Changing a minibinder against a CinA-like protein

A methionine on a surface helix marks this site on the target, a CinA-like protein from Bdellovibrionales. Around it lie mostly polar and charged residues, offered by helices and loops to a helical binder of 74 residues. All structures here are computed, and the effects on binding are estimates that no experiment has checked.

Target sequence: MSLNNEKLQELIRSLRDQKLTVGFAESCTGGALSAFLTEQPGVSDIFLGSVVSYSNEAKVDLLGVRRDTLMQEGAVSETVARQMAHGVRRQLKTDWSVAITGIAGPTGGTPSKPVGTVCFAIAGPGFEDSRKELFSGDRKSIQMTSVDYAVAWLKEVLDKK

Starting binder sequence: SNKEIVEELMKIYENLLMILVYAPDDEEAKREADEIRDRIAELMDKLPSRDAEYFLIRAEEAREASIELYAAVH

The two are predicted to dock like this:
Amino acid sequence: MSLNNEKLQELIRSLRDQKLTVGFAESCTGGALSAFLTEQPGVSDIFLGSVVSYSNEAKVDLLGVRRDTLMQEGAVSETVARQMAHGVRRQLKTDWSVAITGIAGPTGGTPSKPVGTVCFAIAGPGFEDSRKELFSGDRKSIQMTSVDYAVAWLKEVLDKK
Amino acid sequence: SNKEIVEELMKIYENLLMILVYAPDDEEAKREADEIRDRIAELMDKLPSRDAEYFLIRAEEAREASIELYAAVH
Repeated sequence: MSLNNEKLQELIRSLRDQKLTVGFAESCTGGALSAFLTEQPGVSDIFLGSVVSYSNEAKVDLLGVRRDTLMQEGAVSETVARQMAHGVRRQLKTDWSVAITGIAGPTGGTPSKPVGTVCFAIAGPGFEDSRKELFSGDRKSIQMTSVDYAVAWLKEVLDKK
Repeated sequence: SNKEIVEELMKIYENLLMILVYAPDDEEAKREADEIRDRIAELMDKLPSRDAEYFLIRAEEAREASIELYAAVH
């Protein structure tokens, strides 16, 4: 499986042309989105960093995710993804942020949130949105699809602004 | 102790879930649910991260069971 390098380069160019910065809040992807971006040399002008908040308490402590939201909806939810995106944007002072939280498997799925359930959020100036997707495949495929999805969706959002 | 706090959290969280399953529209039950939410927040603030994480993981399991129960009742 290969990630979409063309879309990534389009995203980087769009951010660079507009002089915008981005940061990521990752969970189930373990830093793979950040790693994908930083494979491109010279991105420090648009990429300020990321937080990999794997546990619930890391989401609370590092990103300001609310414990009552975690209790009521679980970590894999659009509400938590939105809180993660806002948290990393605030902490890193980026223009834009993307958050990913999901169940890459092979374990951890539930009837209401099967393996492959991944929530995303994007936050930016005057913008907030979230999505919930269900991806198929093994752990690696779910993680890589999530990375490609995040890149494509942020590019789409930037095109419409 | 932290164990006693977690045990209390599990007990009152289960009570909260039962209110949401069986009496979601009852006004007295709604007020009790709000009191339970406040108590949970208070107890969570007393826990170190490891114990808070343990509770949140266990709460996920309980919430999943309650979703099935809700569907069966309604």

Each variant is made from, and compared with, the best design so far, which at first is the starting binder.

1. What follows from changing binder Arg39 to Lys, Asp45 to Glu and Glu64 to Gln? Arg39 has no lasting target contact, Asp45 forms a salt bridge with target Arg67, and Glu64 hydrogen-bonds to target Thr110 and Ser112. Result: Predicted binding is greatly reduced, and the model finds no reliable placement for the binder. Neutral Gln may hold the loop less well than a carboxylate, but that change is not isolated.

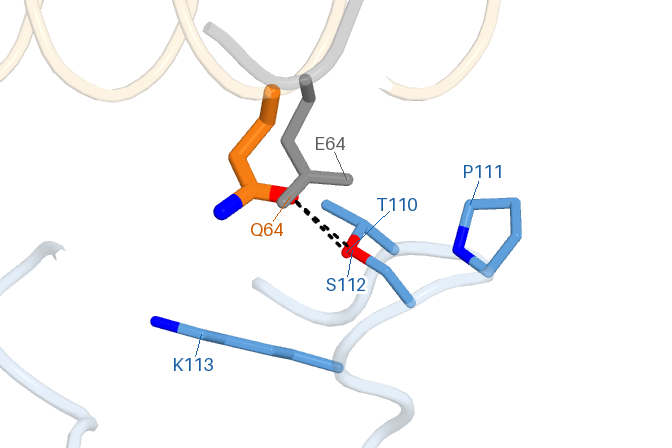
Glu64 to Gln beside target Thr110 through Lys113, with the old side chain gray, the new one orange and target residues blue. In every panel, a dashed line is a polar contact in that particular model; only those that persist from model to model count as bonds in the text.

2. How does the binder fare with Tyr13 to Thr, Ile40 to Thr and Arg63 to Lys? Ile40 rests against target Met71, while Tyr13 and Arg63 hydrogen-bond to that residue's backbone. Result: The variant is far less likely to bind, by the model, and its position is uncertain. Shorter side chains may loosen the hold around Met71.

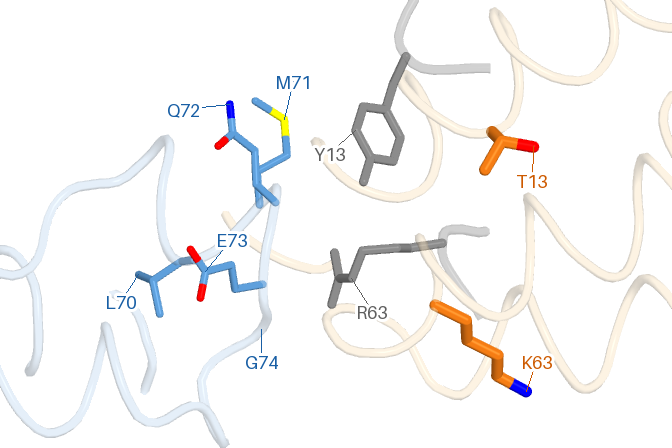
Arg63 to Lys and Tyr13 to Thr, with target Leu70 through Gly74.

3. What about Ser49 to Trp, Glu53 to Val and Glu64 to Val? Ser49 touches target Glu57, Glu53 hydrogen-bonds to target Asn56 and Glu57, and Glu64 bonds to the target's Thr110 loop. Result: Predicted affinity decreases sharply, with no dependable binding arrangement. Valine's side chain cannot form hydrogen bonds, a plausible cause, though the bulky Trp may contribute.

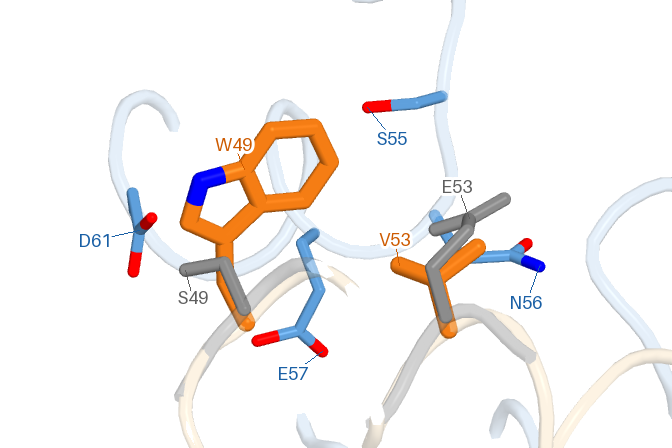
Ser49 to Trp and Glu53 to Val, laid onto the earlier pose near target Ser55, Asn56, Glu57 and Asp61.

4. What is the effect of Ile40 to Leu, Asp45 to Ala and Leu56 to Thr? On the target, Ile40 meets Met71, Asp45 pairs with Arg67, and Leu56 lies against Asn56 and Leu70. Result: Predicted binding is much reduced, and the binder cannot be placed with confidence. Lost nonpolar contact and lost charge could both matter.

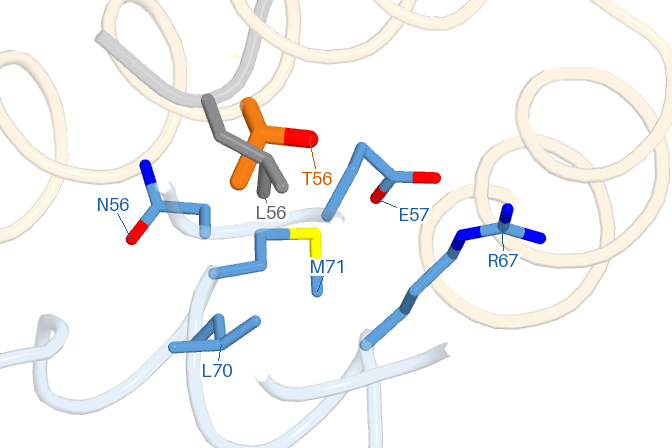
Leu56 to Thr, overlaid on the earlier pose among target Asn56, Leu70 and Met71.

5. What does Glu53 to Tyr do alone? Glu53 touches target Ser55 and hydrogen-bonds to the Asn56 side chain and the backbone of Asn56 and Glu57. Result: By the model, binding is far less likely, and no clear complex emerges. A carboxylate suits exposed backbone NH groups, and a large ring probably cannot reproduce that fit.

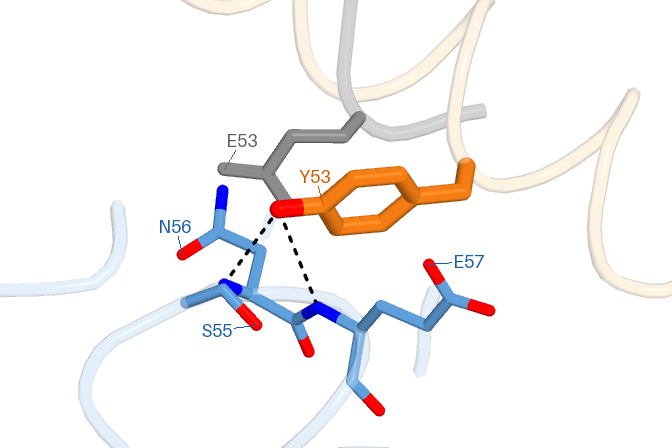
Glu53 to Tyr beside target Ser55, Asn56 and Glu57.

6. What happens with Met44 to Leu, where the methionine leans on target Arg67? Result: Predicted binding is improved, and this becomes the best design so far. Leu44 keeps the contact, binder Arg37 now reaches target Gln72, and binder Asp38 approaches the similarly charged target Asp68. The less flexible leucine may seat the binder's second helix better.

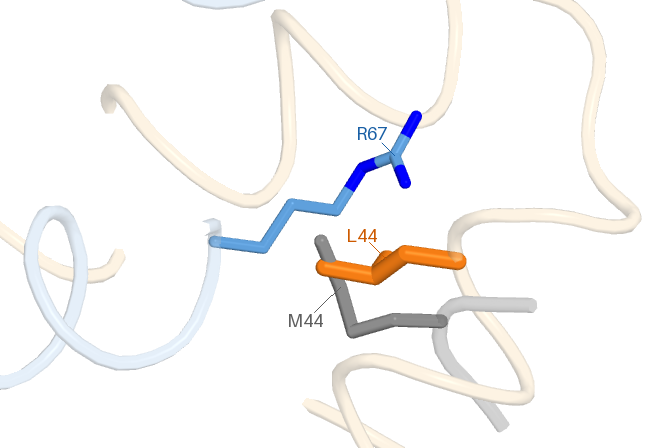
Met44 to Leu beside target Arg67.

7. How does Asp45 to Tyr compare, given that the aspartate touches target Arg67 and forms a salt bridge with it? Result: Predicted affinity decreases, so Asp45 stays. Tyr45 still lies against Arg67, and binder Ala41 gains contact with target Asp68. An acidic residue may suit the arginine's surroundings better than a neutral ring.

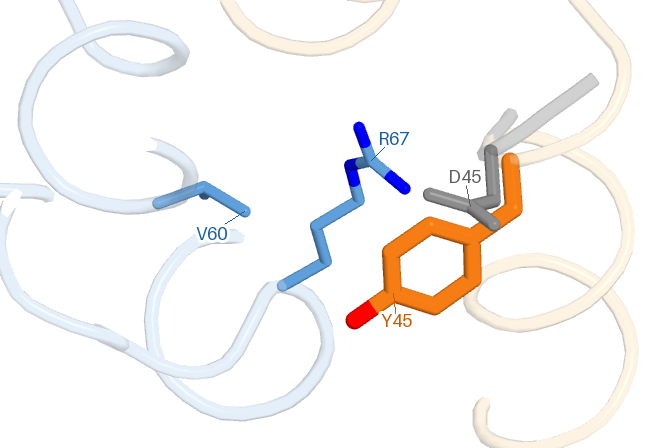
Asp45 to Tyr with target Val60 and Arg67.

8. What comes of Ile40 to Met, Leu56 to Val and Ile67 to Leu? Ile40 contacts target Met71, Leu56 contacts target Asn56 and Leu70, and Ile67 grazes target Ser112. Result: Predicted binding is strongly reduced, leaving no trustworthy placement. All three positions stay hydrophobic, which suggests that shape and reach matter in at least one.

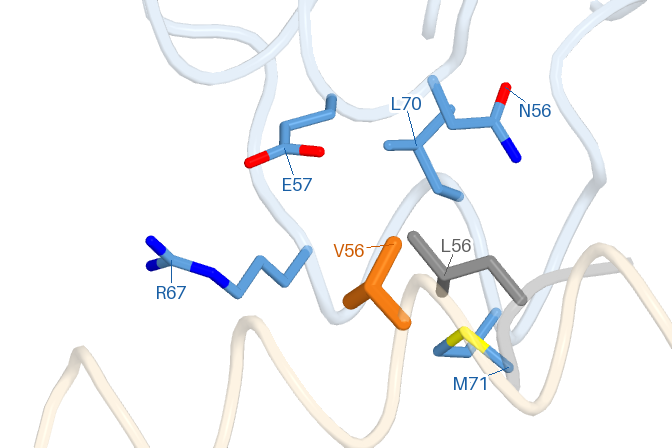
Leu56 to Val among target Asn56, Leu70 and Met71.

9. What if the changes are Arg37 to Pro, Asp38 to Asn and Leu56 to Asp? Arg37 touches target Gln72, Asp38 sits near target Asp68, and Leu56 meets target Asn56 and Leu70. Result: The model makes this variant far less likely to bind and cannot settle its position. Proline may disrupt the helix, and a charge beside Leu70 may be costly to bury.

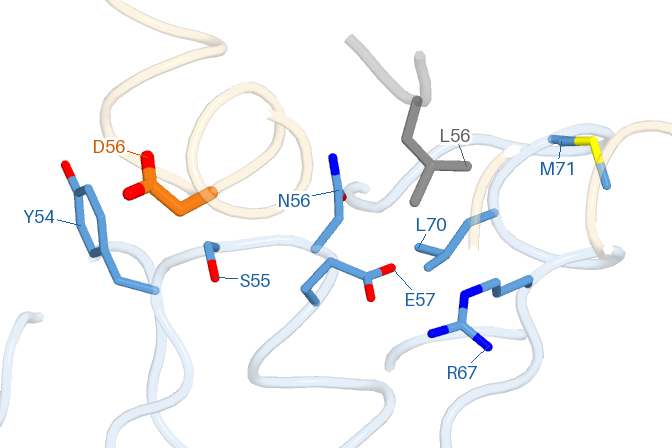
Leu56 to Asp, laid onto the earlier pose near target Asn56, Glu57, Leu70 and Met71.

10. How does Glu53 to Leu fare, replacing the side chain bonded to target Asn56 and Glu57? Result: Predicted affinity decreases steeply, and the modelled complex is unreliable. Like the Tyr and Val tried here, Leu lacks the carboxylate that this stretch of backbone appears to favor.

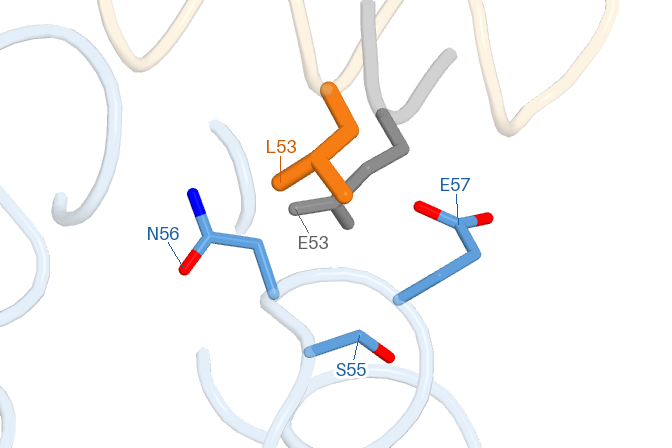
Glu53 to Leu beside target Ser55, Asn56 and Glu57.

11. What does Glu68 to Ala do, where the glutamate rests on target Pro111? Result: Predicted binding is greatly reduced. Ala68 makes no lasting contact, and binder Asp38 is no longer close to target Asp68. Alanine is probably too short to reach the proline ring, though that lost contact hardly explains so large an effect.

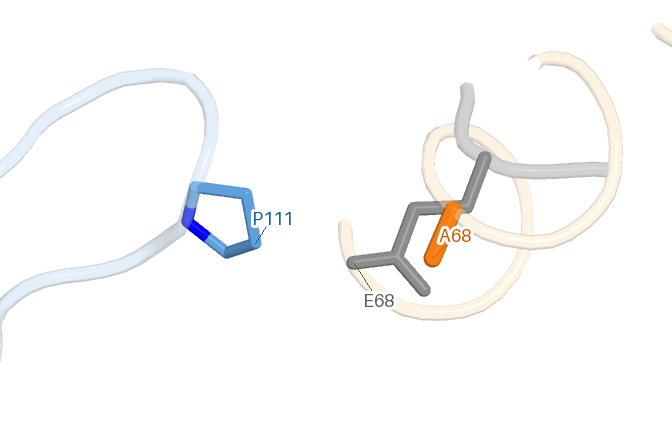
Glu68 to Ala beside target Pro111.

12. What about Asp45 to Glu alone, lengthening the salt-bridge partner of target Arg67? Result: Predicted affinity increases, and Glu45 is carried forward with Leu44. The salt bridge gives way to hydrogen bonds between Arg67 and the binder's backbone at Leu44, Glu45 and Leu47. Binder Arg37 also bonds to target Gln72, and binder Asp38 no longer sits near target Asp68. This rearrangement may explain the gain, and it casts suspicion on the other changes in variant 1.

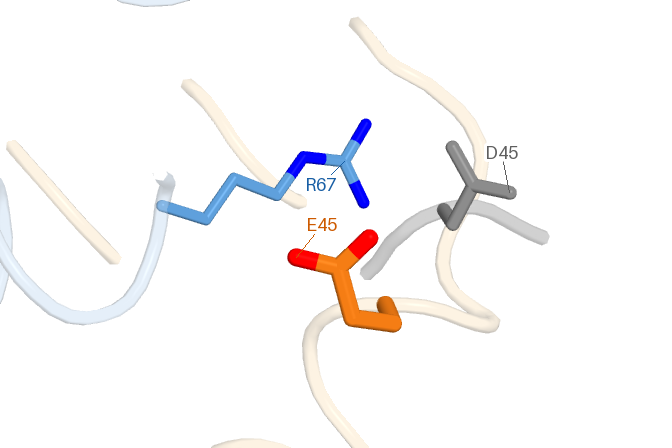
Asp45 to Glu beside target Arg67.

13. What follows from Arg37 to Ala, Arg50 to Lys and Ala52 to Ser? Arg37 hydrogen-bonds to target Gln72, Arg50 has no regular partner, and Ala52 touches target Glu57 and Arg67. Result: The variant is more likely to bind, by the model, and all three changes are kept. Ala37 meets target Met71, Ser52 hydrogen-bonds to Glu57, and Lys50 stays free. Binder Asp38 bonds to Gln72 and again nears target Asp68, while binder Tyr13 and Leu44 lose their hydrogen bonds to the target. The new hydroxyl may help, but the credit cannot be divided.

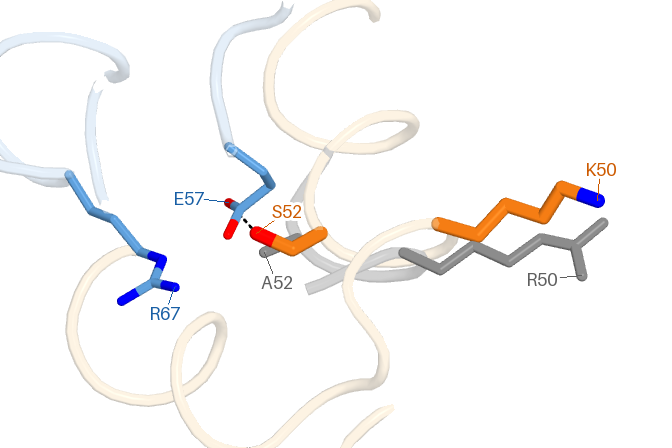
Ala52 to Ser and Arg50 to Lys, with target Glu57 and Arg67.

14. What is the effect of Asp34 to Asn, at a position that only brushes target Gln72? Result: Predicted binding is sharply reduced, with no convincing placement. The contacts do not explain this.

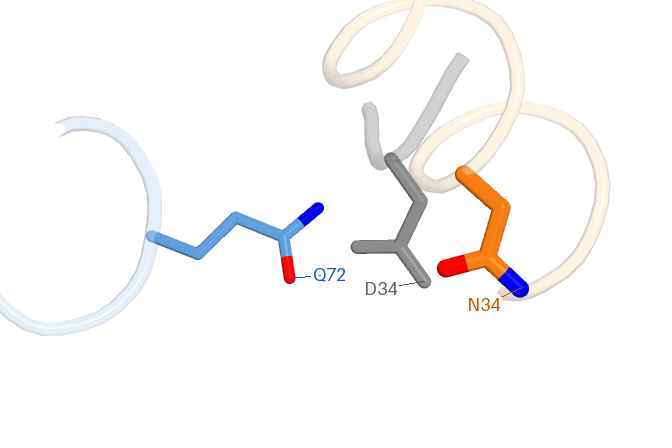
Asp34 to Asn, overlaid on the earlier pose near target Gln72.

15. How does the binder respond to Tyr13 to Trp, Ala37 to Arg and Asp38 to Lys? Tyr13 skims target Met71, Ala37 rests against it, and Asp38 bonds to target Gln72 near Asp68. Result: Predicted affinity decreases greatly. The binder shifts, and none of the new side chains holds a contact. Binder Leu56 and Ala59 leave Met71, and binder Glu60 loses its salt bridge to target Lys113. Arg37 is tolerated in earlier designs, so Trp13, Lys38 or the combination seems the likelier cause.

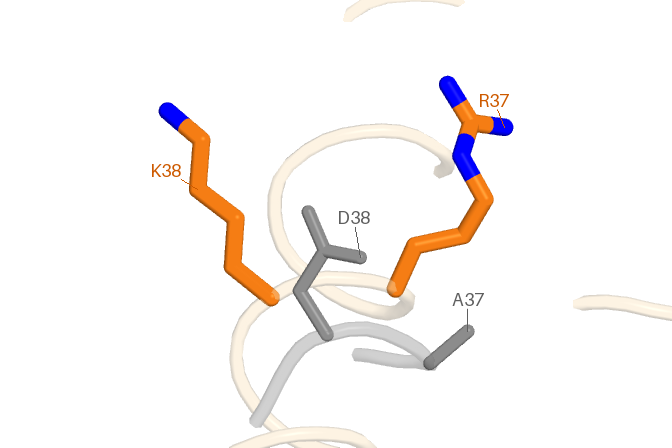
Ala37 to Arg and Asp38 to Lys, with the old binder laid onto the new pose and no target residue near enough to draw.

16. What happens with Ala65 to Lys, where the alanine has no consistent target contact? Result: Predicted binding is essentially unchanged, and Ala65 stays. Lys65 finds no partner either, probably explaining the indifference. Binder Leu44 regains contact with target Arg67, while binder Asp38 loses its bond to target Gln72.

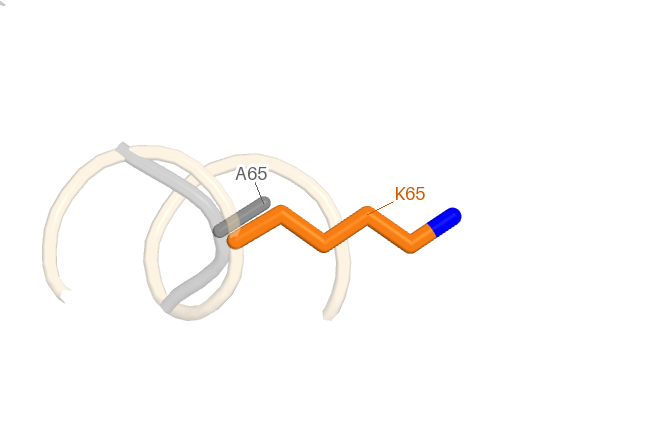
Ala65 to Lys, with no target residue close enough to show.

The best design overall is variant 13, predicted to bind far better than the start, with a confidently modelled interface. It carries Arg37 to Ala, Met44 to Leu, Asp45 to Glu, Arg50 to Lys and Ala52 to Ser.

Final binder sequence: SNKEIVEELMKIYENLLMILVYAPDDEEAKREADEIADRIAELLEKLPSKDSEYFLIRAEEAREASIELYAAVH

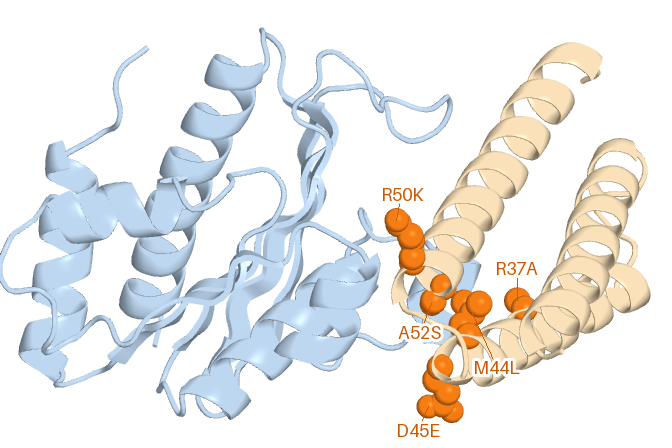
The final complex, with the target pale blue, the binder pale orange and side chains that differ from the start as orange spheres.

The predictions favor a binder that surrounds target Met71 with nonpolar side chains, here Ala37, Ile40, Leu44, Leu56 and Ala59, while Arg63 bonds to the target backbone there. Polar contacts flank this patch. On one side, binder Glu53 and Ser52 engage the target's Asn56 and Glu57 region. On the other, binder Glu60, Glu64 and Glu68 meet the target loop from Thr110 to Lys113. Near target Arg67, the model prefers Leu at binder position 44 and Glu at 45.

Single changes argue against replacing binder Glu53 with a hydrophobic or aromatic residue, trimming Glu68 to Ala, or neutralizing Asp34. Combined changes suggest, less firmly, avoiding shorter or polar side chains at position 56 and loss of the carboxylate at 64.